Substitutions in an antibody Fv against a Curtobacterium protein

Target, the Regulator of ribonuclease activity B domain-containing protein from Curtobacterium: MWPFRKRPETVPSLPTNPVLQQIVQRGGDLSQPRDWVHFVYFPDGGSARAASARIAAAGWNVAVKPSGVEWYVAADQQNVLVDDARLGEAVRFFEGITAETSGAQWDGYEASI

Starting Fv, with heavy (HC) and light (LC) chains each numbered sequentially: VH: QVQLQESGPGLVKPSETLSLTCTVSGFRFRNFAPHWVRQAPGKGLEWLGVIYYNGKTKYNTPFTSRLTISVDTSKNQFSLKLSSVTAADTAVYYCARLPPLDGDHWGQGTLVTVSS VL: EIVLTQSPDFQSVTPKEKVTITCRASQSVRTSLHWYQQKPDQSPKLLIKHASELQSGIPSRFSGSGSGTDFTLTINSLEAEDAATYYCQQEFRGRYTFGQGTKLEIK

All structures and binding outcomes here are computed, and none is measured.

(1) HC Arg28Glu, Thr57Gln and Lys58Arg together are predicted to destabilize the complex greatly, leaving no reliable binding mode. In the starting design, HC Arg28 of CDR-H1 forms salt bridges with target Glu70 and Asp107, whereas the two CDR-H2 positions make no persistent contact. Charge repulsion at position 28 is a likely cause, though not isolated. The starting design remains the template.

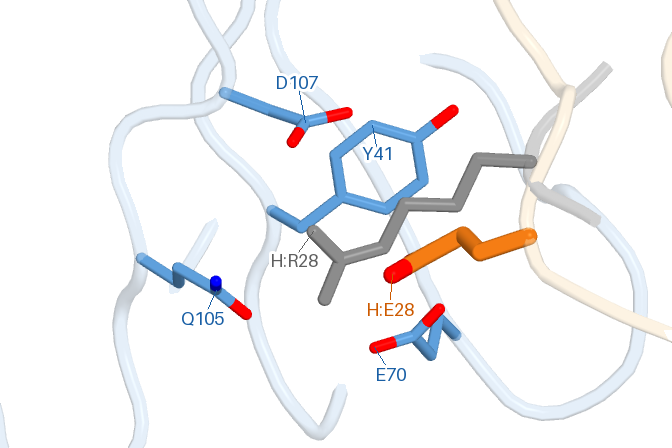
HC Arg28Glu overlaid on the template pose near target Glu70 and Asp107, with the old side chain gray, the new one orange and target residues blue. Only one of the repeated predictions is pictured each time, with dashes for its possible hydrogen bonds; the text goes by what most predictions agree on, which may be fewer bonds.

(2) Combining HC Arg30Ile, HC Tyr53Phe and LC Arg93Phe is computed to be strongly unfavorable, and the template stands. HC Arg30 lies against target Phe39, Tyr41 and Tyr72 and pairs with Asp107, a salt bridge that isoleucine cannot form. HC Tyr53 loses its hydroxyl, and LC Arg93, beside target Gly27, loses its charge. The variant cannot be placed reliably, and these effects cannot be separated.

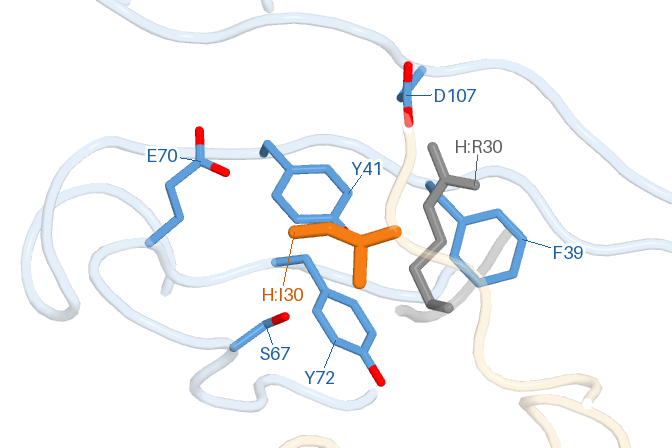
HC Arg30Ile overlaid on the template pose near target Phe39, Tyr41, Tyr72 and Asp107.

(3) With HC Arg30Tyr, HC Tyr53Lys and LC Phe92Glu, the modelled interface deteriorates sharply. In the template, HC Tyr53 covers target Val37, Phe39 and Ala74, and LC Phe92 rests on target Arg26 and Gly27. Charged side chains may pack poorly at both sites, and tyrosine at HC 30 cannot keep the salt bridge. The variant has no dependable pose and is dropped.

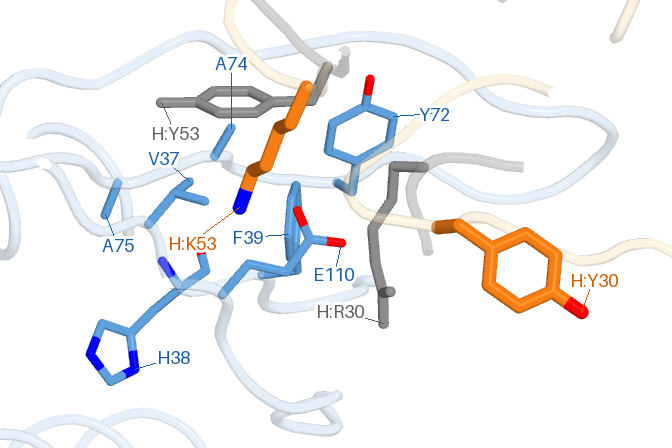
HC Arg30Tyr and Tyr53Lys overlaid on the template pose near target Val37, Phe39, Tyr72 and Ala74.

(4) LC Arg93Leu, in CDR-L3, is predicted to stabilize the complex and enters the template. Leucine loses a hydrogen bond to the target Gly27 backbone but still packs there, and keeps the main-chain bond with target Arg26. LC Arg30 also gains contact with target Gln25. Backbone pairing and packing appear to matter more here than charge.

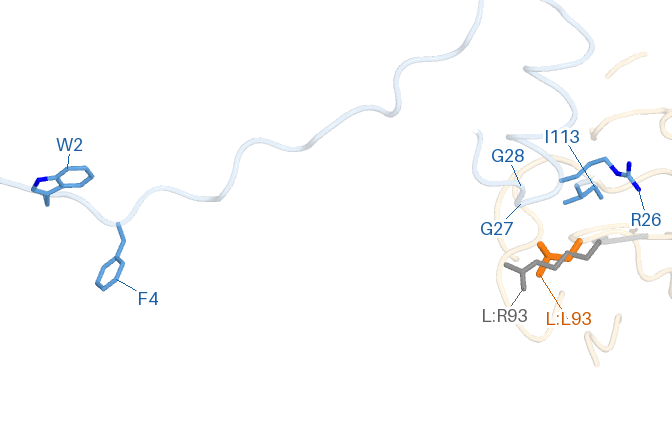
LC Arg93Leu beside target Arg26, Gly27 and Gly28.

(5) LC Leu93His is computed to be unfavorable, so leucine stays. The Fv adopts a different pose, in which histidine contacts target Phe39, Tyr41 and Asp107 instead of Arg26 and Gly27. Its new hydrogen bonds therefore belong to another arrangement and do not add to the existing one.

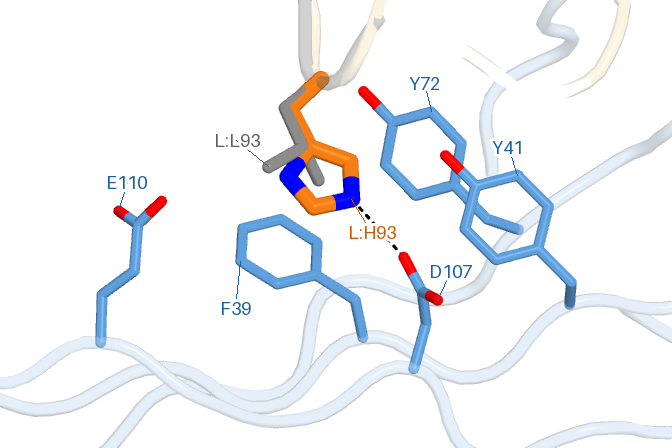
LC Leu93His near target Phe39, Tyr41 and Asp107, with the template overlaid on the variant pose.

(6) HC Pro100Ile, in CDR-H3, is computed to be roughly neutral and is not retained. Proline contacts target Gln22 and Arg26, whereas isoleucine contacts target Pro3. HC Leu101 gains packing against target Arg5 and Gln22, and HC Asn31 a hydrogen bond to target Asp107, so gains may offset losses.

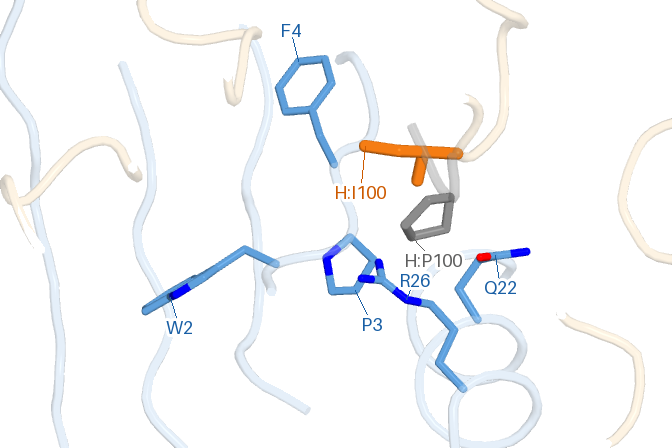
HC Pro100Ile with target Pro3, Gln22 and Arg26.

(7) With LC Ser32Ala, in CDR-L1, the modelled interface improves, and the variant becomes the template. Serine's hydrogen bond to the target Gln25 backbone gives way to alanine packing against target Arg26, while LC His50 gains contact with target Gln22. A small nonpolar group seems to fit this helix better than a hydroxyl.

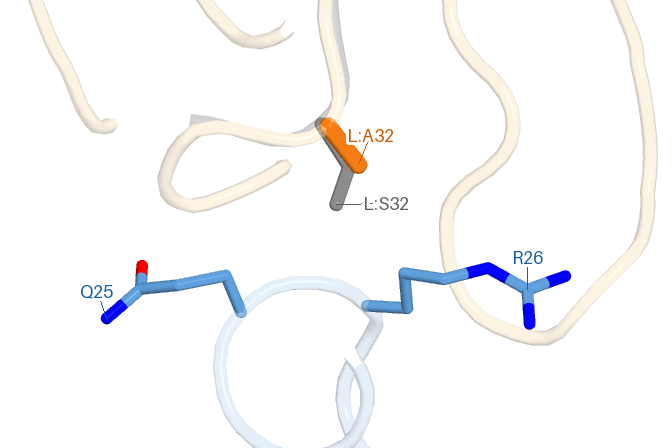
LC Ser32Ala beside target Gln25 and Arg26.

(8) HC Arg28Ile, Asn31Lys and Tyr53Phe are jointly predicted to destabilize the complex severely and are discarded. HC Ile28 retains none of arginine's contacts with target Tyr41, Glu70, Gln105 and Asp107, and HC Arg30 loses its hold on target Phe39 and the Asp107 backbone. HC Lys31 reaches target Asp107 and HC Phe53 still covers target Val37, so the disrupted arginine network is the likeliest explanation.

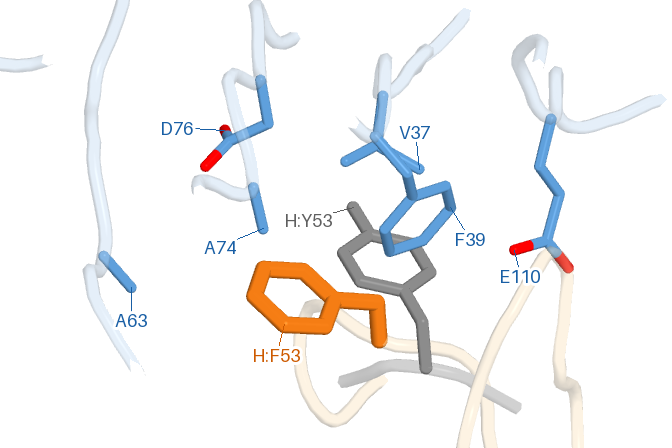
HC Tyr53Phe near target Val37, Phe39, Ala74 and Asp76.

(9) The pair LC Val29Tyr and Phe92Arg is computed to be highly unfavorable and is not adopted. LC Val29 only grazes target Gln25, while LC Phe92 lies against target Arg26 and Gly27. Arginine may be repelled by target Arg26, and tyrosine may distort CDR-L1, but no trustworthy pose is available to support either explanation.

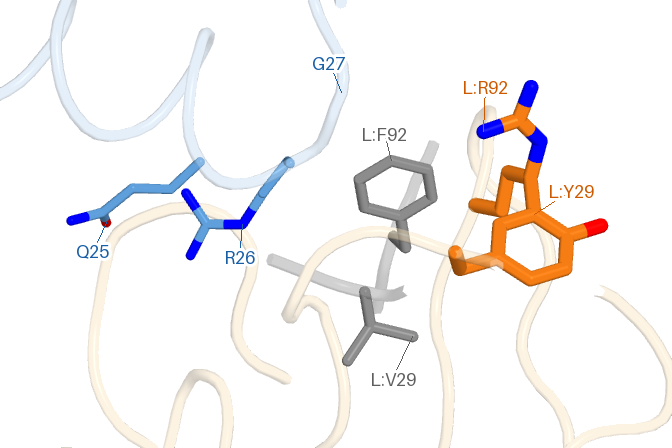
LC Phe92Arg and Val29Tyr with target Gln25, Arg26 and Gly27.

(10) With HC Asn31Tyr, HC Tyr53Met and LC Arg30Ala, the modelled interface deteriorates greatly, and the template is unchanged. The substitutions add bulk near target Phe39 and Glu110, remove the ring covering target Val37, and delete a side chain bonded to the target Val24 backbone. The resulting pose is uncertain, as is each substitution's share in the outcome.

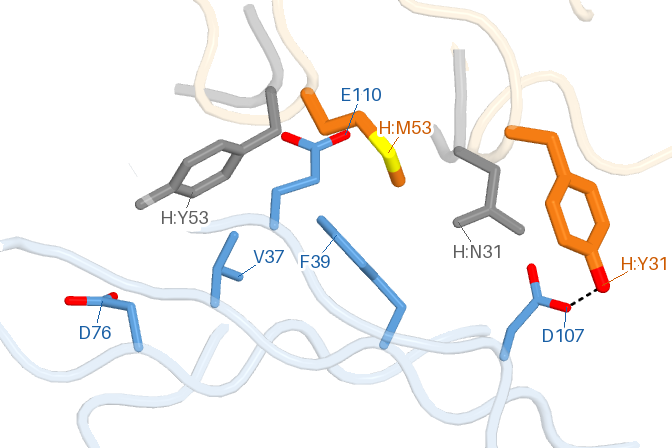
HC Tyr53Met and Asn31Tyr with target Val37, Phe39 and Glu110.

(11) HC Arg28Tyr alone is predicted to destabilize the complex, so arginine is kept. Tyrosine makes no persistent contact, forfeiting the salt bridges to target Glu70 and Asp107 and the hydrogen bond to target Gln105. HC Arg30 picks up target Glu70 but releases Phe39 and the Asp107 backbone. This acidic site appears to prefer a long cationic side chain.

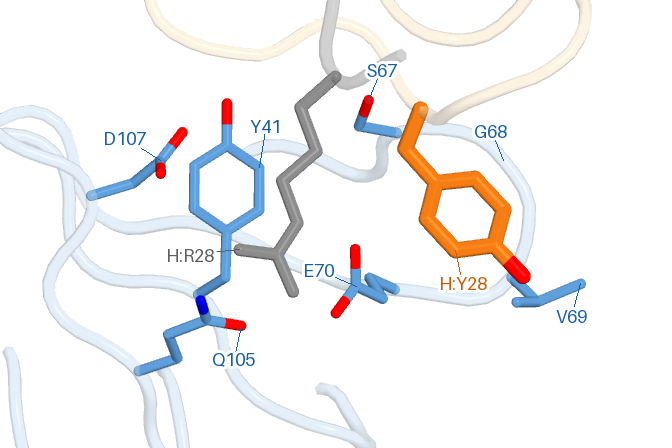
HC Arg28Tyr near target Tyr41, Glu70, Gln105 and Asp107.

(12) HC Gly55Glu with LC Glu91Asp is computed to be favorable, and both are carried forward. In CDR-H2, glutamate forms a salt bridge with target Lys65 where glycine had no lasting contact. In CDR-L3, the shorter aspartate keeps the salt bridge to target Arg26 and adds a hydrogen bond from its backbone, and LC Tyr96 also bonds to that arginine. Some packing along the target helix is lost. Either substitution, or both, may account for the gain.

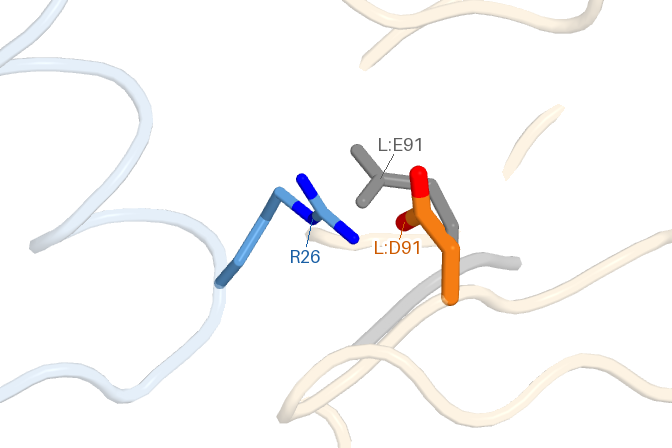
LC Glu91Asp beside target Arg26.

(13) HC Phe29Tyr leaves the modelled interface about as favorable as before, and phenylalanine stays. Phenylalanine only brushes target Tyr41, whereas tyrosine bonds to it through the main chain and contacts target Tyr72. The contacts do not explain why no benefit follows.

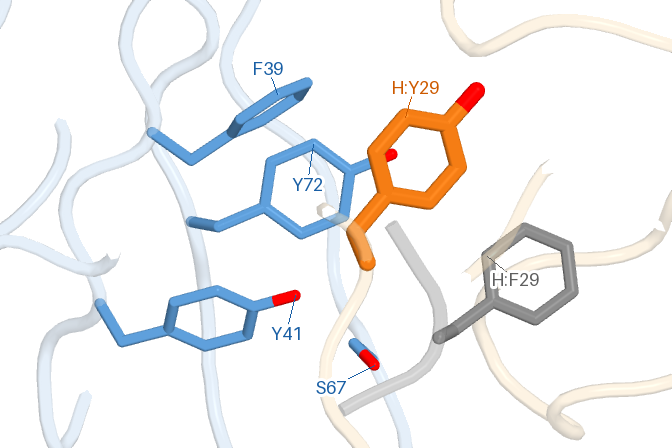
HC Phe29Tyr near target Tyr41 and Tyr72.

(14) HC Asn31Arg, HC Pro100Ile and LC Val29Ile together are predicted to stabilize the complex and join the template. Asparagine at HC 31 scarcely reaches target Glu110, while arginine packs against target Asp107, plausibly suiting the acidic surroundings. Both isoleucines make only marginal contact, but HC Leu101 gains target Val19, LC Arg30 the target Gly28 backbone, and LC His50 target Gln22. No single substitution can be credited.

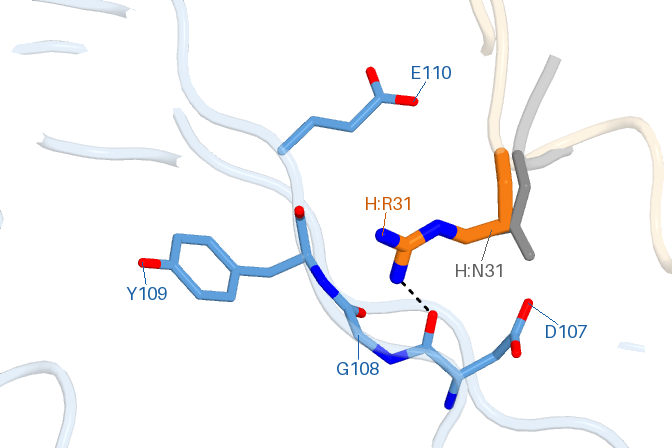
HC Asn31Arg near target Asp107 and Glu110.

(15) LC His50Gln, in CDR-L2, is predicted to leave stability essentially unchanged and is not kept. Glutamine retains histidine's packing against target Gln25 but not Gln22, and LC Arg30 loses its bond to target Gly28. Both lost contacts appear dispensable.

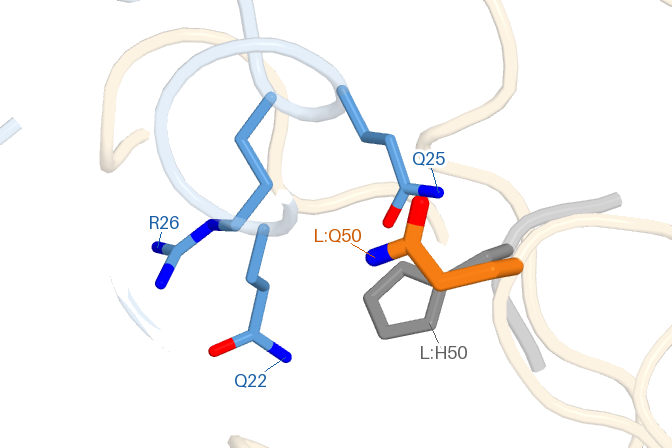
LC His50Gln with target Gln22, Gln25 and Arg26.

(16) LC Arg30Asp is computed to be about neutral, and the template is retained. Arginine's hydrogen bonds to the backbone of target Val24 and Gly28 disappear, and aspartate only skims target Gly27. A new bond from LC His50 to target Gln25 may compensate, or this position may simply contribute little.

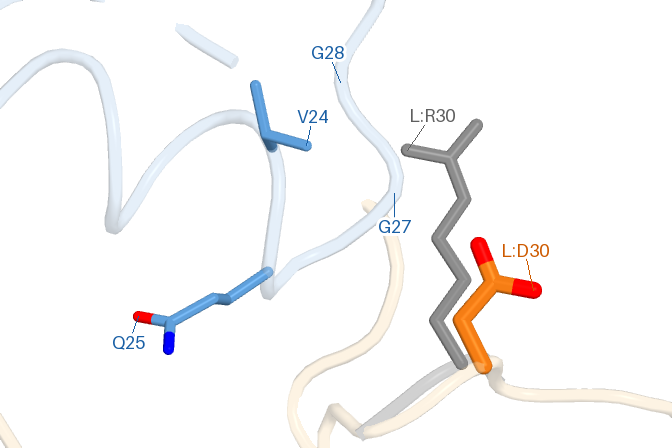
LC Arg30Asp near target Val24, Gly27 and Gly28.

The best design overall is variant 14, which is predicted to form a far more stable complex than the starting Fv and has a confidently modelled interface. It carries HC Asn31Arg, Gly55Glu and Pro100Ile, and LC Val29Ile, Ser32Ala, Glu91Asp and Arg93Leu.

Its sequence: VH: QVQLQESGPGLVKPSETLSLTCTVSGFRFRRFAPHWVRQAPGKGLEWLGVIYYNEKTKYNTPFTSRLTISVDTSKNQFSLKLSSVTAADTAVYYCARLPILDGDHWGQGTLVTVSS VL: EIVLTQSPDFQSVTPKEKVTITCRASQSIRTALHWYQQKPDQSPKLLIKHASELQSGIPSRFSGSGSGTDFTLTINSLEAEDAATYYCQQDFLGRYTFGQGTKLEIK

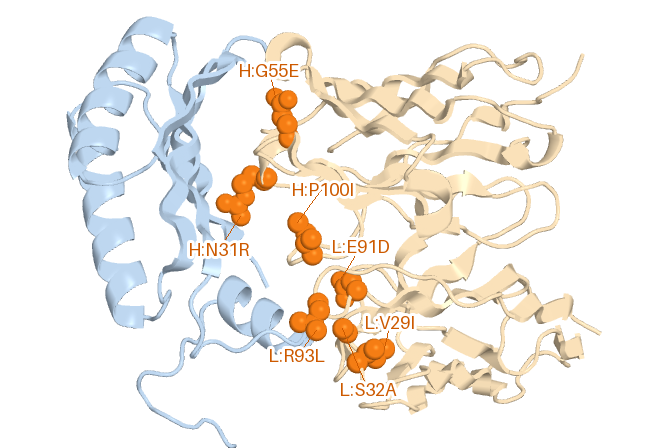
The whole final complex, with the target pale blue, the Fv pale orange and side chains that differ from the start as orange spheres.

On the target's strands, the predictions favor a cationic CDR-H1. The clearest case is HC Arg28, paired with target Glu70 and Asp107. The favored design also has HC Arg30 against target Phe39 and Tyr72, HC Arg31 against target Asp107, the HC Tyr53 ring over target Val37, Phe39 and Ala74, and HC Glu55 opposite target Lys65, although these positions are varied only in combination.

On the target's helix and adjoining loop, the predictions favor enclosing target Arg26 with an acid at LC 91, a small nonpolar residue at LC 32, a ring at LC 92 and a hydrogen bond from LC Tyr96. Leucine at LC 93, with its backbone bond to that arginine, ranks above arginine and histidine. LC 30 and 50 each tolerate the single substitution tried.

The predictions disfavor replacing HC Arg28, placing histidine at LC 93, and combinations that remove HC Arg30 or Tyr53 or put a charge at LC 92. Added contacts alone do not ensure a better computed outcome.